# A nanobody against an Enterovibrio TNase-like protein

The starting design is a nanobody that rests all three CDR loops on a TNase-like domain-containing protein from Enterovibrio. All structures and mutation effects here are inferred by computation, not measured.

Target sequence: MSFMSWAESTIHQFPATLVKVVDGDTFRMLLEVYPRQFNEVDVRLYGIDAPESRRGSKQGMPIPECEIELGKAVTQHIDSILDNADSLMVNNIDPSKTKFAGRIVGDVWFESDGIEMSVAEYLLEQNLVVPYYGGKRSIWDCDQITR

Starting nanobody: QVQLQESGGGLVQAGGSLRLSCAASGNTFSIFGYGWYRQAPGKERELVASIFVLDNTNYADSVKGRFTISRDNAKNTVYLQMNSLKPEDTAVYYCAAARYNYRGDARLRPSVYDYWGQGTQVTVSS

A model of the two together, with the target as the first chain:
């Protein structure tokens, strides 16, 4: 039991490899859904909303440049972590939130040198993302984004 | 798992400068935040400076404007540049690593740091 802590529910856990970090809360991954059978999917992290990394509008307002800068930095940081991880795992897939083939909502875990962490929990505890469970998306306050 | 090794300590005259280095082992360097602590004889260990993910830095009031913390992810190394040194900066300096960027007073507590180096002596003569 303890030697399989991040894989306690093997029926609902998929070994994964990173294809691309799309943004701070969405990763393109190759999931091993059956031995030697792989699906390429975009995994949207459950429970968080990352700062936007592209120009555009949110709630009728231009996305602040400070949010875009933060979103790019968060994306780059996650890319480094997941590229250097010893292993990746996807679990807790929410079938009710899958909108089309190739995109799912769930949890991503990484392991590096015996350290196992949820990506969403890690980002929340680093204060890089905000909790999100649907509804109105947050706008980052540039006065709260400090160096 | 993570091993931290400090270097760059030594004897320096008041007003001088030193640069401390903290080399970290393994491939987890970039996921952690780092702090420099110091402990003078007969005193408690105190936070000097910390650097967290995306270069989120904090300094003790006693060192603001004199000390600069930085990191080089390519070298897995954290630095403490110490300028305008004073005799009261004399202490053993320790590097520490933490998984999470705790807010408020929690980040001052040594207990929130998971890994510690062995320390390097800094002595500032008057």
């Amino acid at each position: 039991m303890s030697f399989m802590s991040w894989a306690e529910s093997t029926i609902h856990q998929f070994p994964a490899t990173l294809v691309k970090v799309v943004d701070g809360d969405t990763f393109r991954m190759l999931l091993e859904v059956y031995p030697r059978q792989f699906n390429e999917v975009d995994v949207r992290l459950y429970g968080i909303d990352a700062p936007e990394s592209r120009r555009g509008s949110k709630q009728g307002m231009p996305i602040p440049e400070c949010e875009i800068e933060l979103g790019k930095a968060v994306t780059q940081h996650i890319d480094s972590i997941l590229d250097n991880a010893d292993s990746l795992m996807v679990n807790n897939i929410d079938p009710s939130k899958t909108k089309f083939a190739g995109r799912i909502v769930g949890d991503v875990w990484f392991e590096s040198d015996g350290i196992e962490m949820s990506v969403a929990e890690y980002l929340l505890e680093q204060n890089l993302v905000v909790p999100y469970y649907g509804g109105k998306r947050s706008i980052w306050d540039c006065d709260q984004i400090t160096r | 798992q993570v091993q931290l090794q400090e270097s760059g300590g030594g004897l320096v005259q008041a007003g001088g400068s030193l640069r401390l280095s903290c080399a970290a082992s393994g491939n987890t360097f970039s996921i952690f935040g780092y702090g420099w602590y110091r402990q003078a004889p007969g005193k408690e260990r105190e936070l000097v400076a910390s650097i967290f993910v995306l270069d989120n830095t904090n300094y003790a009031d006693s060192v603001k404007g004199r000390f600069t913390i930085s990191r080089d992810n390519a070298k897995n190394t954290v630095y403490l540049q110490m300028n305008s040194l004073k005799p009261e900066d004399t202490a053993v300096y320790y590097c520490a690593a933490a998984r999470y960027n705790y807010r408020g007073d929690a980040r001052l507590r040594p207990s929130v740091y998971d890994y510690w180096g062995q320390g390097t002596q800094v002595t500032v003569s008057s």

Numbering is sequential along each chain, not by an antibody scheme. In CDR1, Ile31 sits among target Ile81, Phe110 and Tyr122. In CDR2, Val53 and Leu54 flank target His77. CDR3 follows target Glu125 to Asn127, making several hydrogen bonds through its backbone. Each step mutates the parent sequence, meaning the best design so far, and is compared with it.

## CDR1 and CDR2 on the helices and strands

Step 1, I31L with V53Y, presumably makes the binder far inferior to the parent sequence. No reliable pose emerges. Leucine only reshapes the side chain at 31, whereas tyrosine adds a large ring where Val53 meets target His77 and Gln126, so crowding there is plausible.

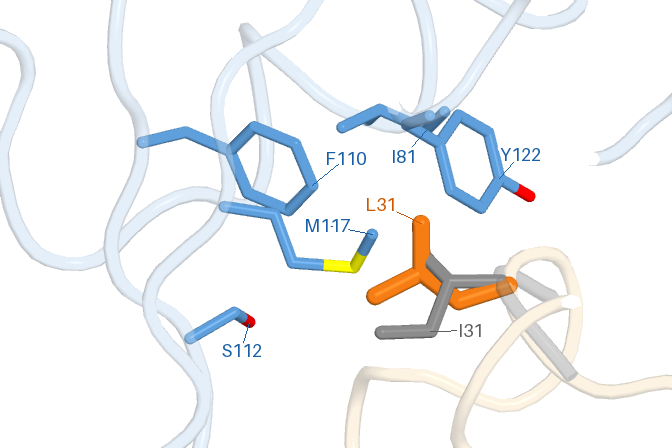
I31L near target Ile81, Phe110 and Tyr122, with the old side chain gray, the new one orange and target residues blue. The close-ups each come from a single predicted structure, whose polar contacts are dashed; the text goes by what most predictions agree on, which may be fewer bonds.

In step 2, the predicted outcome of T28R, V53L, L54W and Y115W is a large loss of binding. The pose is uncertain. All four side chains grow, including Leu54, which lies against target Ala73, His77 and Leu128 and may have little spare room.

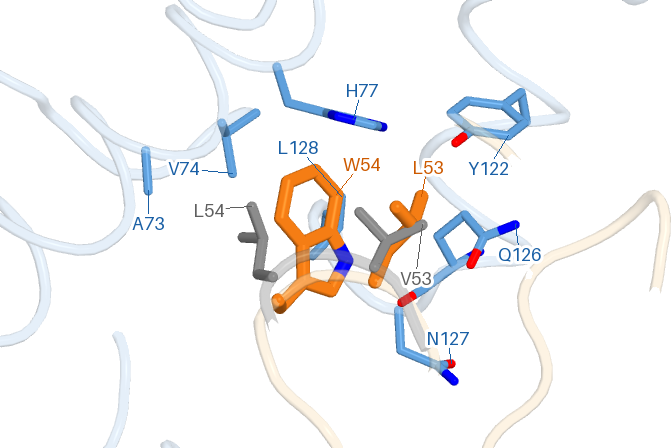
V53L and L54W overlaid on the earlier pose, near target Ala73, His77 and Leu128.

In step 3, the L54G and R103F mutant looks like a major setback in the prediction, with no dependable pose. Glycine removes the hydrophobic side chain at 54, and phenylalanine cannot reproduce the hydrogen bond from Arg103 to target Asn127. Either could matter.

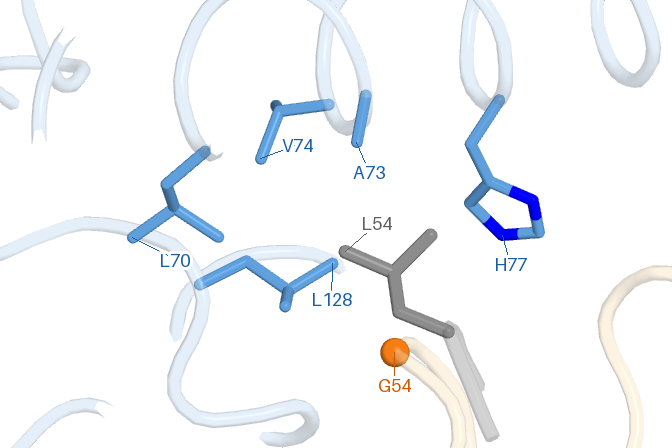
L54G overlaid on the earlier pose, near target Ala73, His77 and Leu128.

Step 4's binder, with N27W, S30G, I31L and Y100T, is expected to bind less avidly than the parent sequence. Its placement is unclear. Threonine gives up the ring that covers target Met117 and Glu125, while tryptophan and glycine may disturb CDR1, whose backbone bonds to target Asp113.

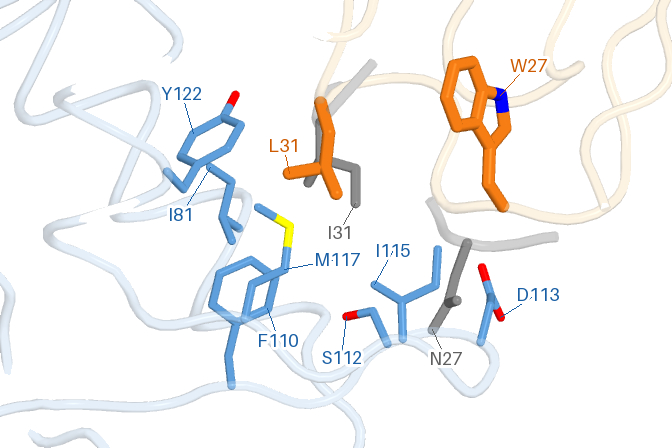
N27W and I31L near target Phe110, Asp113 and Tyr122.

Step 5, T28I with I31L, presumably makes the binder superior, and both mutations are carried forward. Thr28 touches target Ser112 and Asp113, whereas Ile28 meets Ser112 and Ile115, a likely better hydrophobic match. Leu31 keeps isoleucine's partners and its backbone hydrogen bond to target Tyr122, suggesting that I31L alone does not explain steps 1 and 4. Elsewhere, binder Val53 gains target Leu128, while binder Phe32 leaves target Ile115 and Arg103 loses its hydrogen bond.

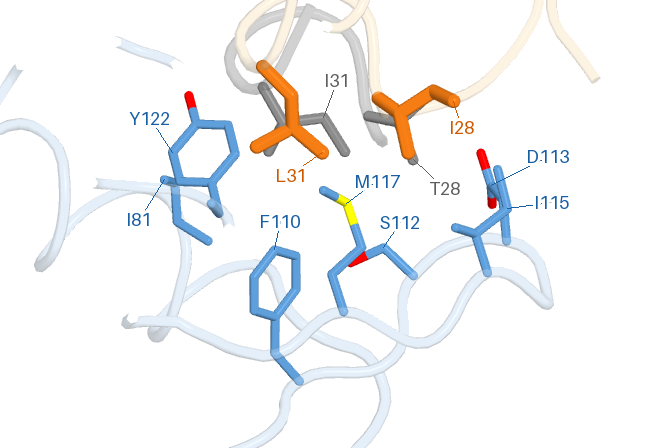
T28I and I31L near target Phe110, Ser112, Ile115 and Tyr122.

## The rim of CDR1 and CDR3

In step 6, the computed outcome of S30R and Y100R is a gain in binding, and both join the parent sequence. Ser30 only grazes target His77 and Tyr122, but the longer Arg30 lies against target Ser80 and hydrogen-bonds to it. Arg100 rests on target Glu125 as tyrosine does. Its charge may suit that acidic neighbor, although no salt bridge appears.

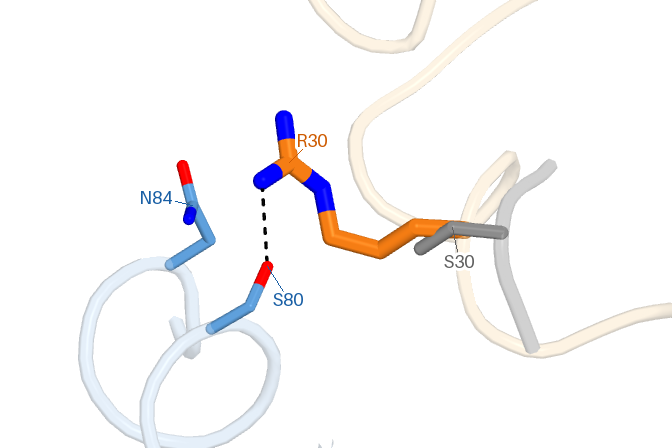
S30R near target Ser80 and Asn84.

In step 7, the F52W, N56E, N101A and R103L mutant looks like a predicted improvement, and all four are kept. Ala101 gives up one hydrogen bond to target Gln126 but retains its backbone bonds to Glu125 and Asn127, which need no polar side chain. Leu103 touches target Gln144 as well as Asn127. Position 52 stays without a steady partner, and Glu56 drops asparagine's contact with target Arg147. Binder Arg30 and Leu54 also gain target Asn84 and Val74, respectively, so the credit cannot be assigned.

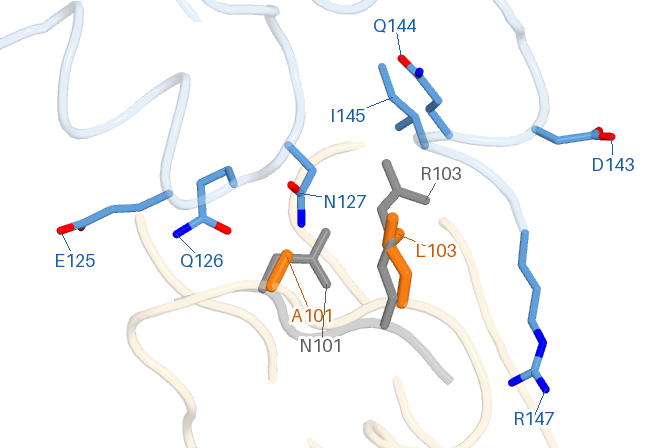
N101A and R103L near target Glu125, Asn127 and Gln144.

Step 8's binder, with N27I and R107D, is predicted to bind far less avidly. Asn27 hydrogen-bonds to the backbone of target Asn84 and, through its own backbone, to Asp113. Isoleucine loses both and only brushes target Ile115. Position 107 loses a faint contact with target Arg147. Binder Arg99 gains a salt bridge to target Glu125, but Ala101 loses its backbone bonds, suggesting a disturbance across the interface.

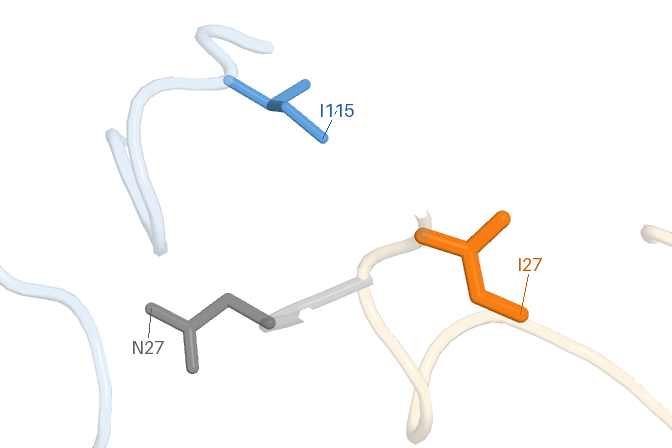
N27I near target Ile115, with the old binder overlaid on the new pose.

Step 9, R30K with L103F, presumably leaves the binder inferior to the parent sequence. Lysine keeps the charge and the hydrogen bond to target Ser80 but misses Ile81 and Asn84, perhaps because it lacks arginine's broad, flat tip. Phe103 keeps target Asn127 but loses Gln144.

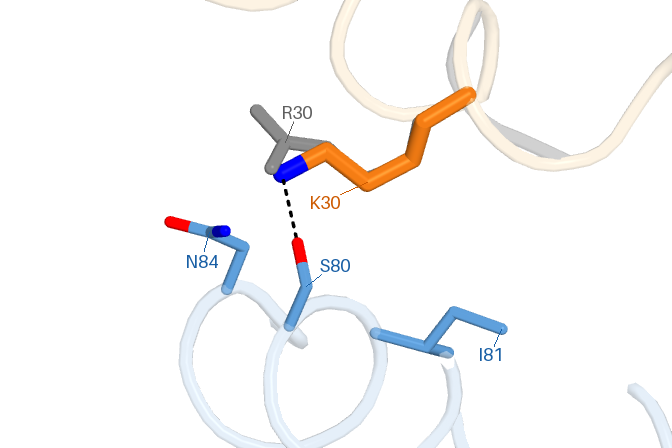
R30K near target Ser80, Ile81 and Asn84.

In step 10, the modelled outcome of R30S and L31I is a steep loss of binding. These reversions remove the contacts from 30 to target Ser80, Ile81 and Asn84, and from 31 to Phe110. Binder Leu54 also leaves target Val74. New contacts, including a salt bridge from binder Arg99 to target Glu125, apparently do not compensate.

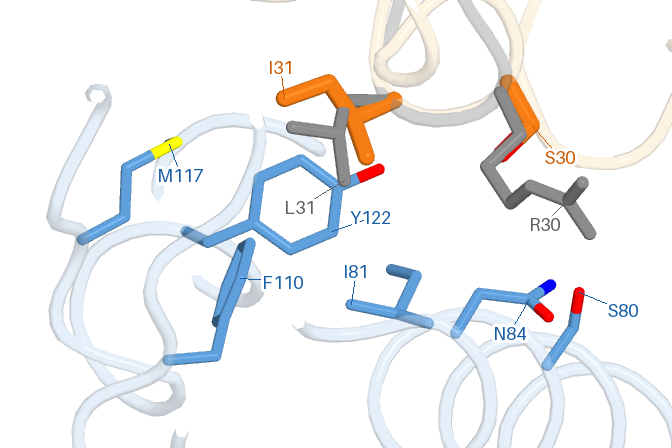
R30S and L31I near target Ser80, Ile81, Asn84 and Phe110.

## The Tyr122 pocket and its neighbors

In step 11, the G26K, L31D, V53T and D105R mutant looks much worse in the prediction and has no convincing pose. Aspartate would put a charge among target Ile81, Phe110 and Tyr122, and threonine a hydroxyl beside target Leu128. These seem likelier causes than positions 26 and 105, which have little or no contact.

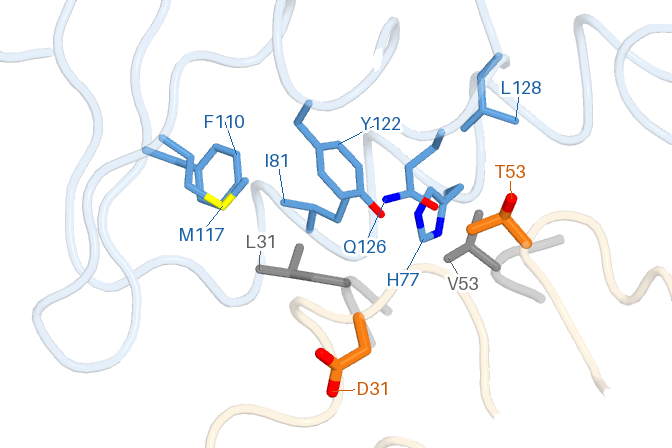
L31D and V53T overlaid on the earlier pose, near target His77, Phe110 and Tyr122.

Step 12's binder, with L31I, R99L, R100Y and A101P, is expected to bind far less avidly. It sits differently: positions 31 and 99 lose steady contact, Tyr100 moves to target Asn127 and Leu128, and Pro101 to Leu70, Ala73 and Leu128. Proline has no backbone NH, which may break the pairing with target Glu125.

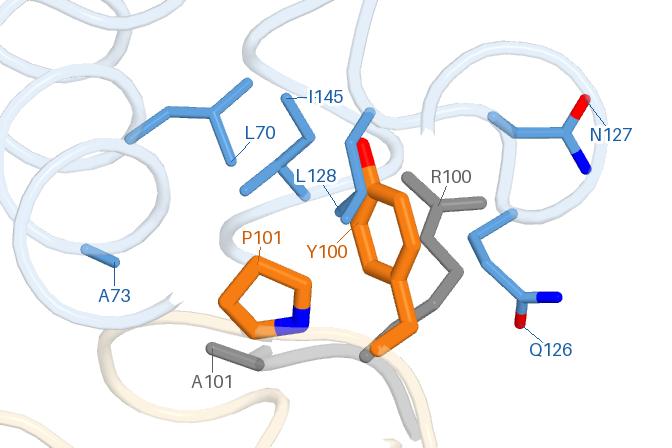
R100Y and A101P near target Leu70, Asn127 and Leu128, with the old binder overlaid on the new pose.

Step 13, R30Y, V53T, L54M and R100I, presumably makes the binder far inferior. No trustworthy pose remains to explain it. The mutations remove the arginines facing target Ser80 and Glu125 and alter both hydrophobic residues around target His77.

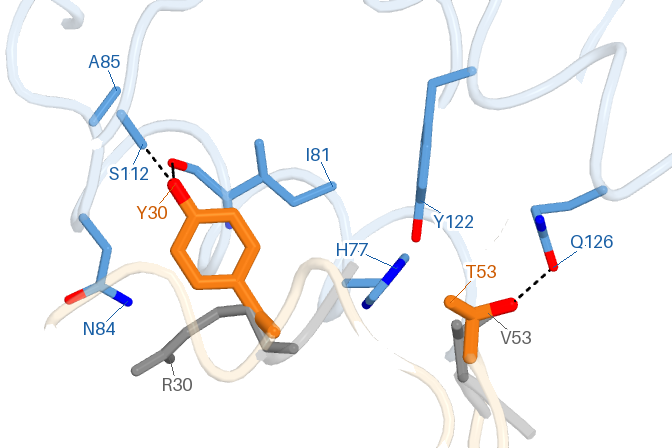
R30Y and V53T near target His77, Ile81 and Asn84.

In step 14, the predicted outcome of L31T and R100K is a loss of binding. Thr31 keeps leucine's partners and backbone bond, and Lys100 still meets target Glu125, so the contacts do not explain the drop. A smaller, more polar residue may fill the pocket less well.

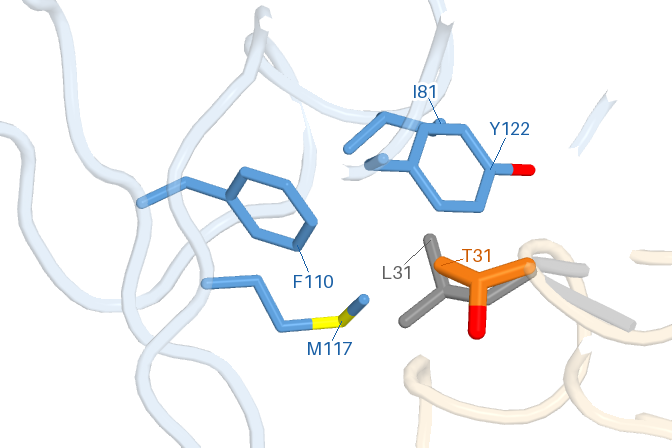
L31T near target Ile81, Phe110 and Tyr122.

In step 15, the I28Y and L31Y mutant looks like a large predicted decline, with no settled pose. The rings may be too bulky where Ile28 meets target Ser112 and Ile115 and where Leu31 fits against target Phe110.

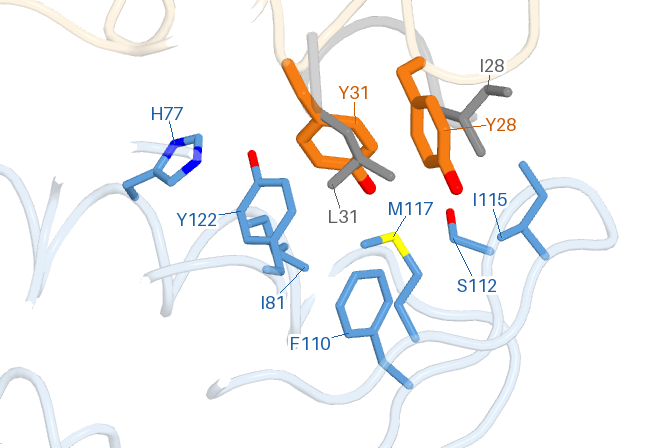
I28Y and L31Y near target Phe110, Ile115 and Tyr122.

Step 16's binder, with L31G and L54W, is predicted to bind far less avidly. Gly31 has no side chain for the pocket and no steady contact. In a different pose, Trp54 lands on target Tyr46 and Ile93 to Pro95, bonding to the Ile93 backbone. That patch seems a poor substitute for the original site.

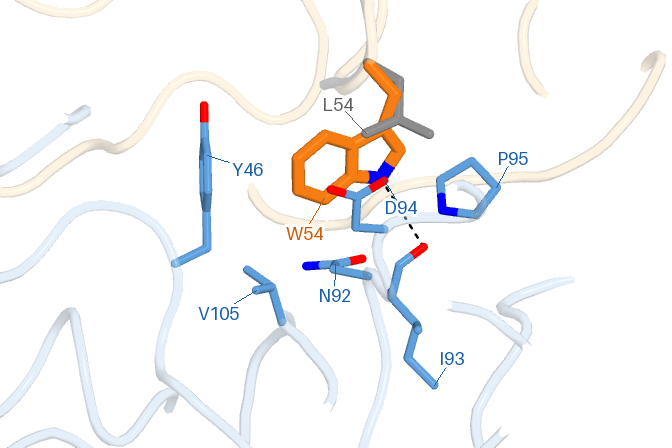
L54W near target Tyr46, Ile93 and Pro95, with the old binder overlaid on the new pose.

Step 17, L31V with D105Y, presumably makes the binder far inferior to the parent sequence. The pose shifts, Val31 loses steady contact, and binder Leu54 leaves target Val74. Position 105 has no stable partner before or after. Shortening alone is an incomplete explanation, since the similarly sized Thr31 stays in the pocket.

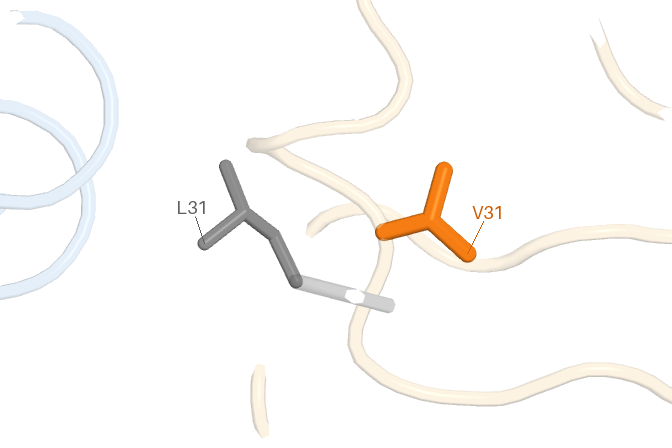
L31V with the old binder overlaid on the new pose and no target residue close enough to draw.

## The assembled interface

The best design comes from step 7 and carries T28I, S30R, I31L, F52W, N56E, Y100R, N101A and R103L. Its interface is modelled confidently, and its predicted binding is far better than the starting design's.

Final nanobody: QVQLQESGGGLVQAGGSLRLSCAASGNIFRLFGYGWYRQAPGKERELVASIWVLDETNYADSVKGRFTISRDNAKNTVYLQMNSLKPEDTAVYYCAAARRAYLGDARLRPSVYDYWGQGTQVTVSS

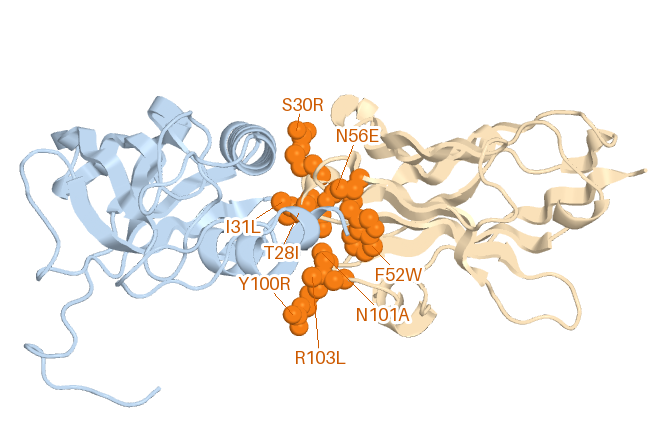
The final complex, with the target pale blue, the binder pale orange and side chains that differ from the start as orange spheres.

## What the target wants

The predictions favor medium-sized aliphatic side chains on the hydrophobic patches: binder Leu31 among target Ile81, Phe110 and Tyr122, Ile28 against target Ile115, and Val53 and Leu54 around target His77 and Leu128. At the rim, they favor binder Asn27 bonding to target Asn84 and Asp113, and Arg30 reaching target Ser80. In CDR3, the backbones of Arg99 and Ala101 hold target Glu125 to Asn127, with Arg100 against target Glu125 and Leu103 reaching target Gln144.

The predictions disfavor aromatic rings at binder positions 28, 31, 53 and 54, small or polar residues at 31, glycine at 54 and proline at 101. An extra salt bridge does not appear to offset lost packing or backbone bonds. Every step changes several residues, so each single-position preference remains an inference.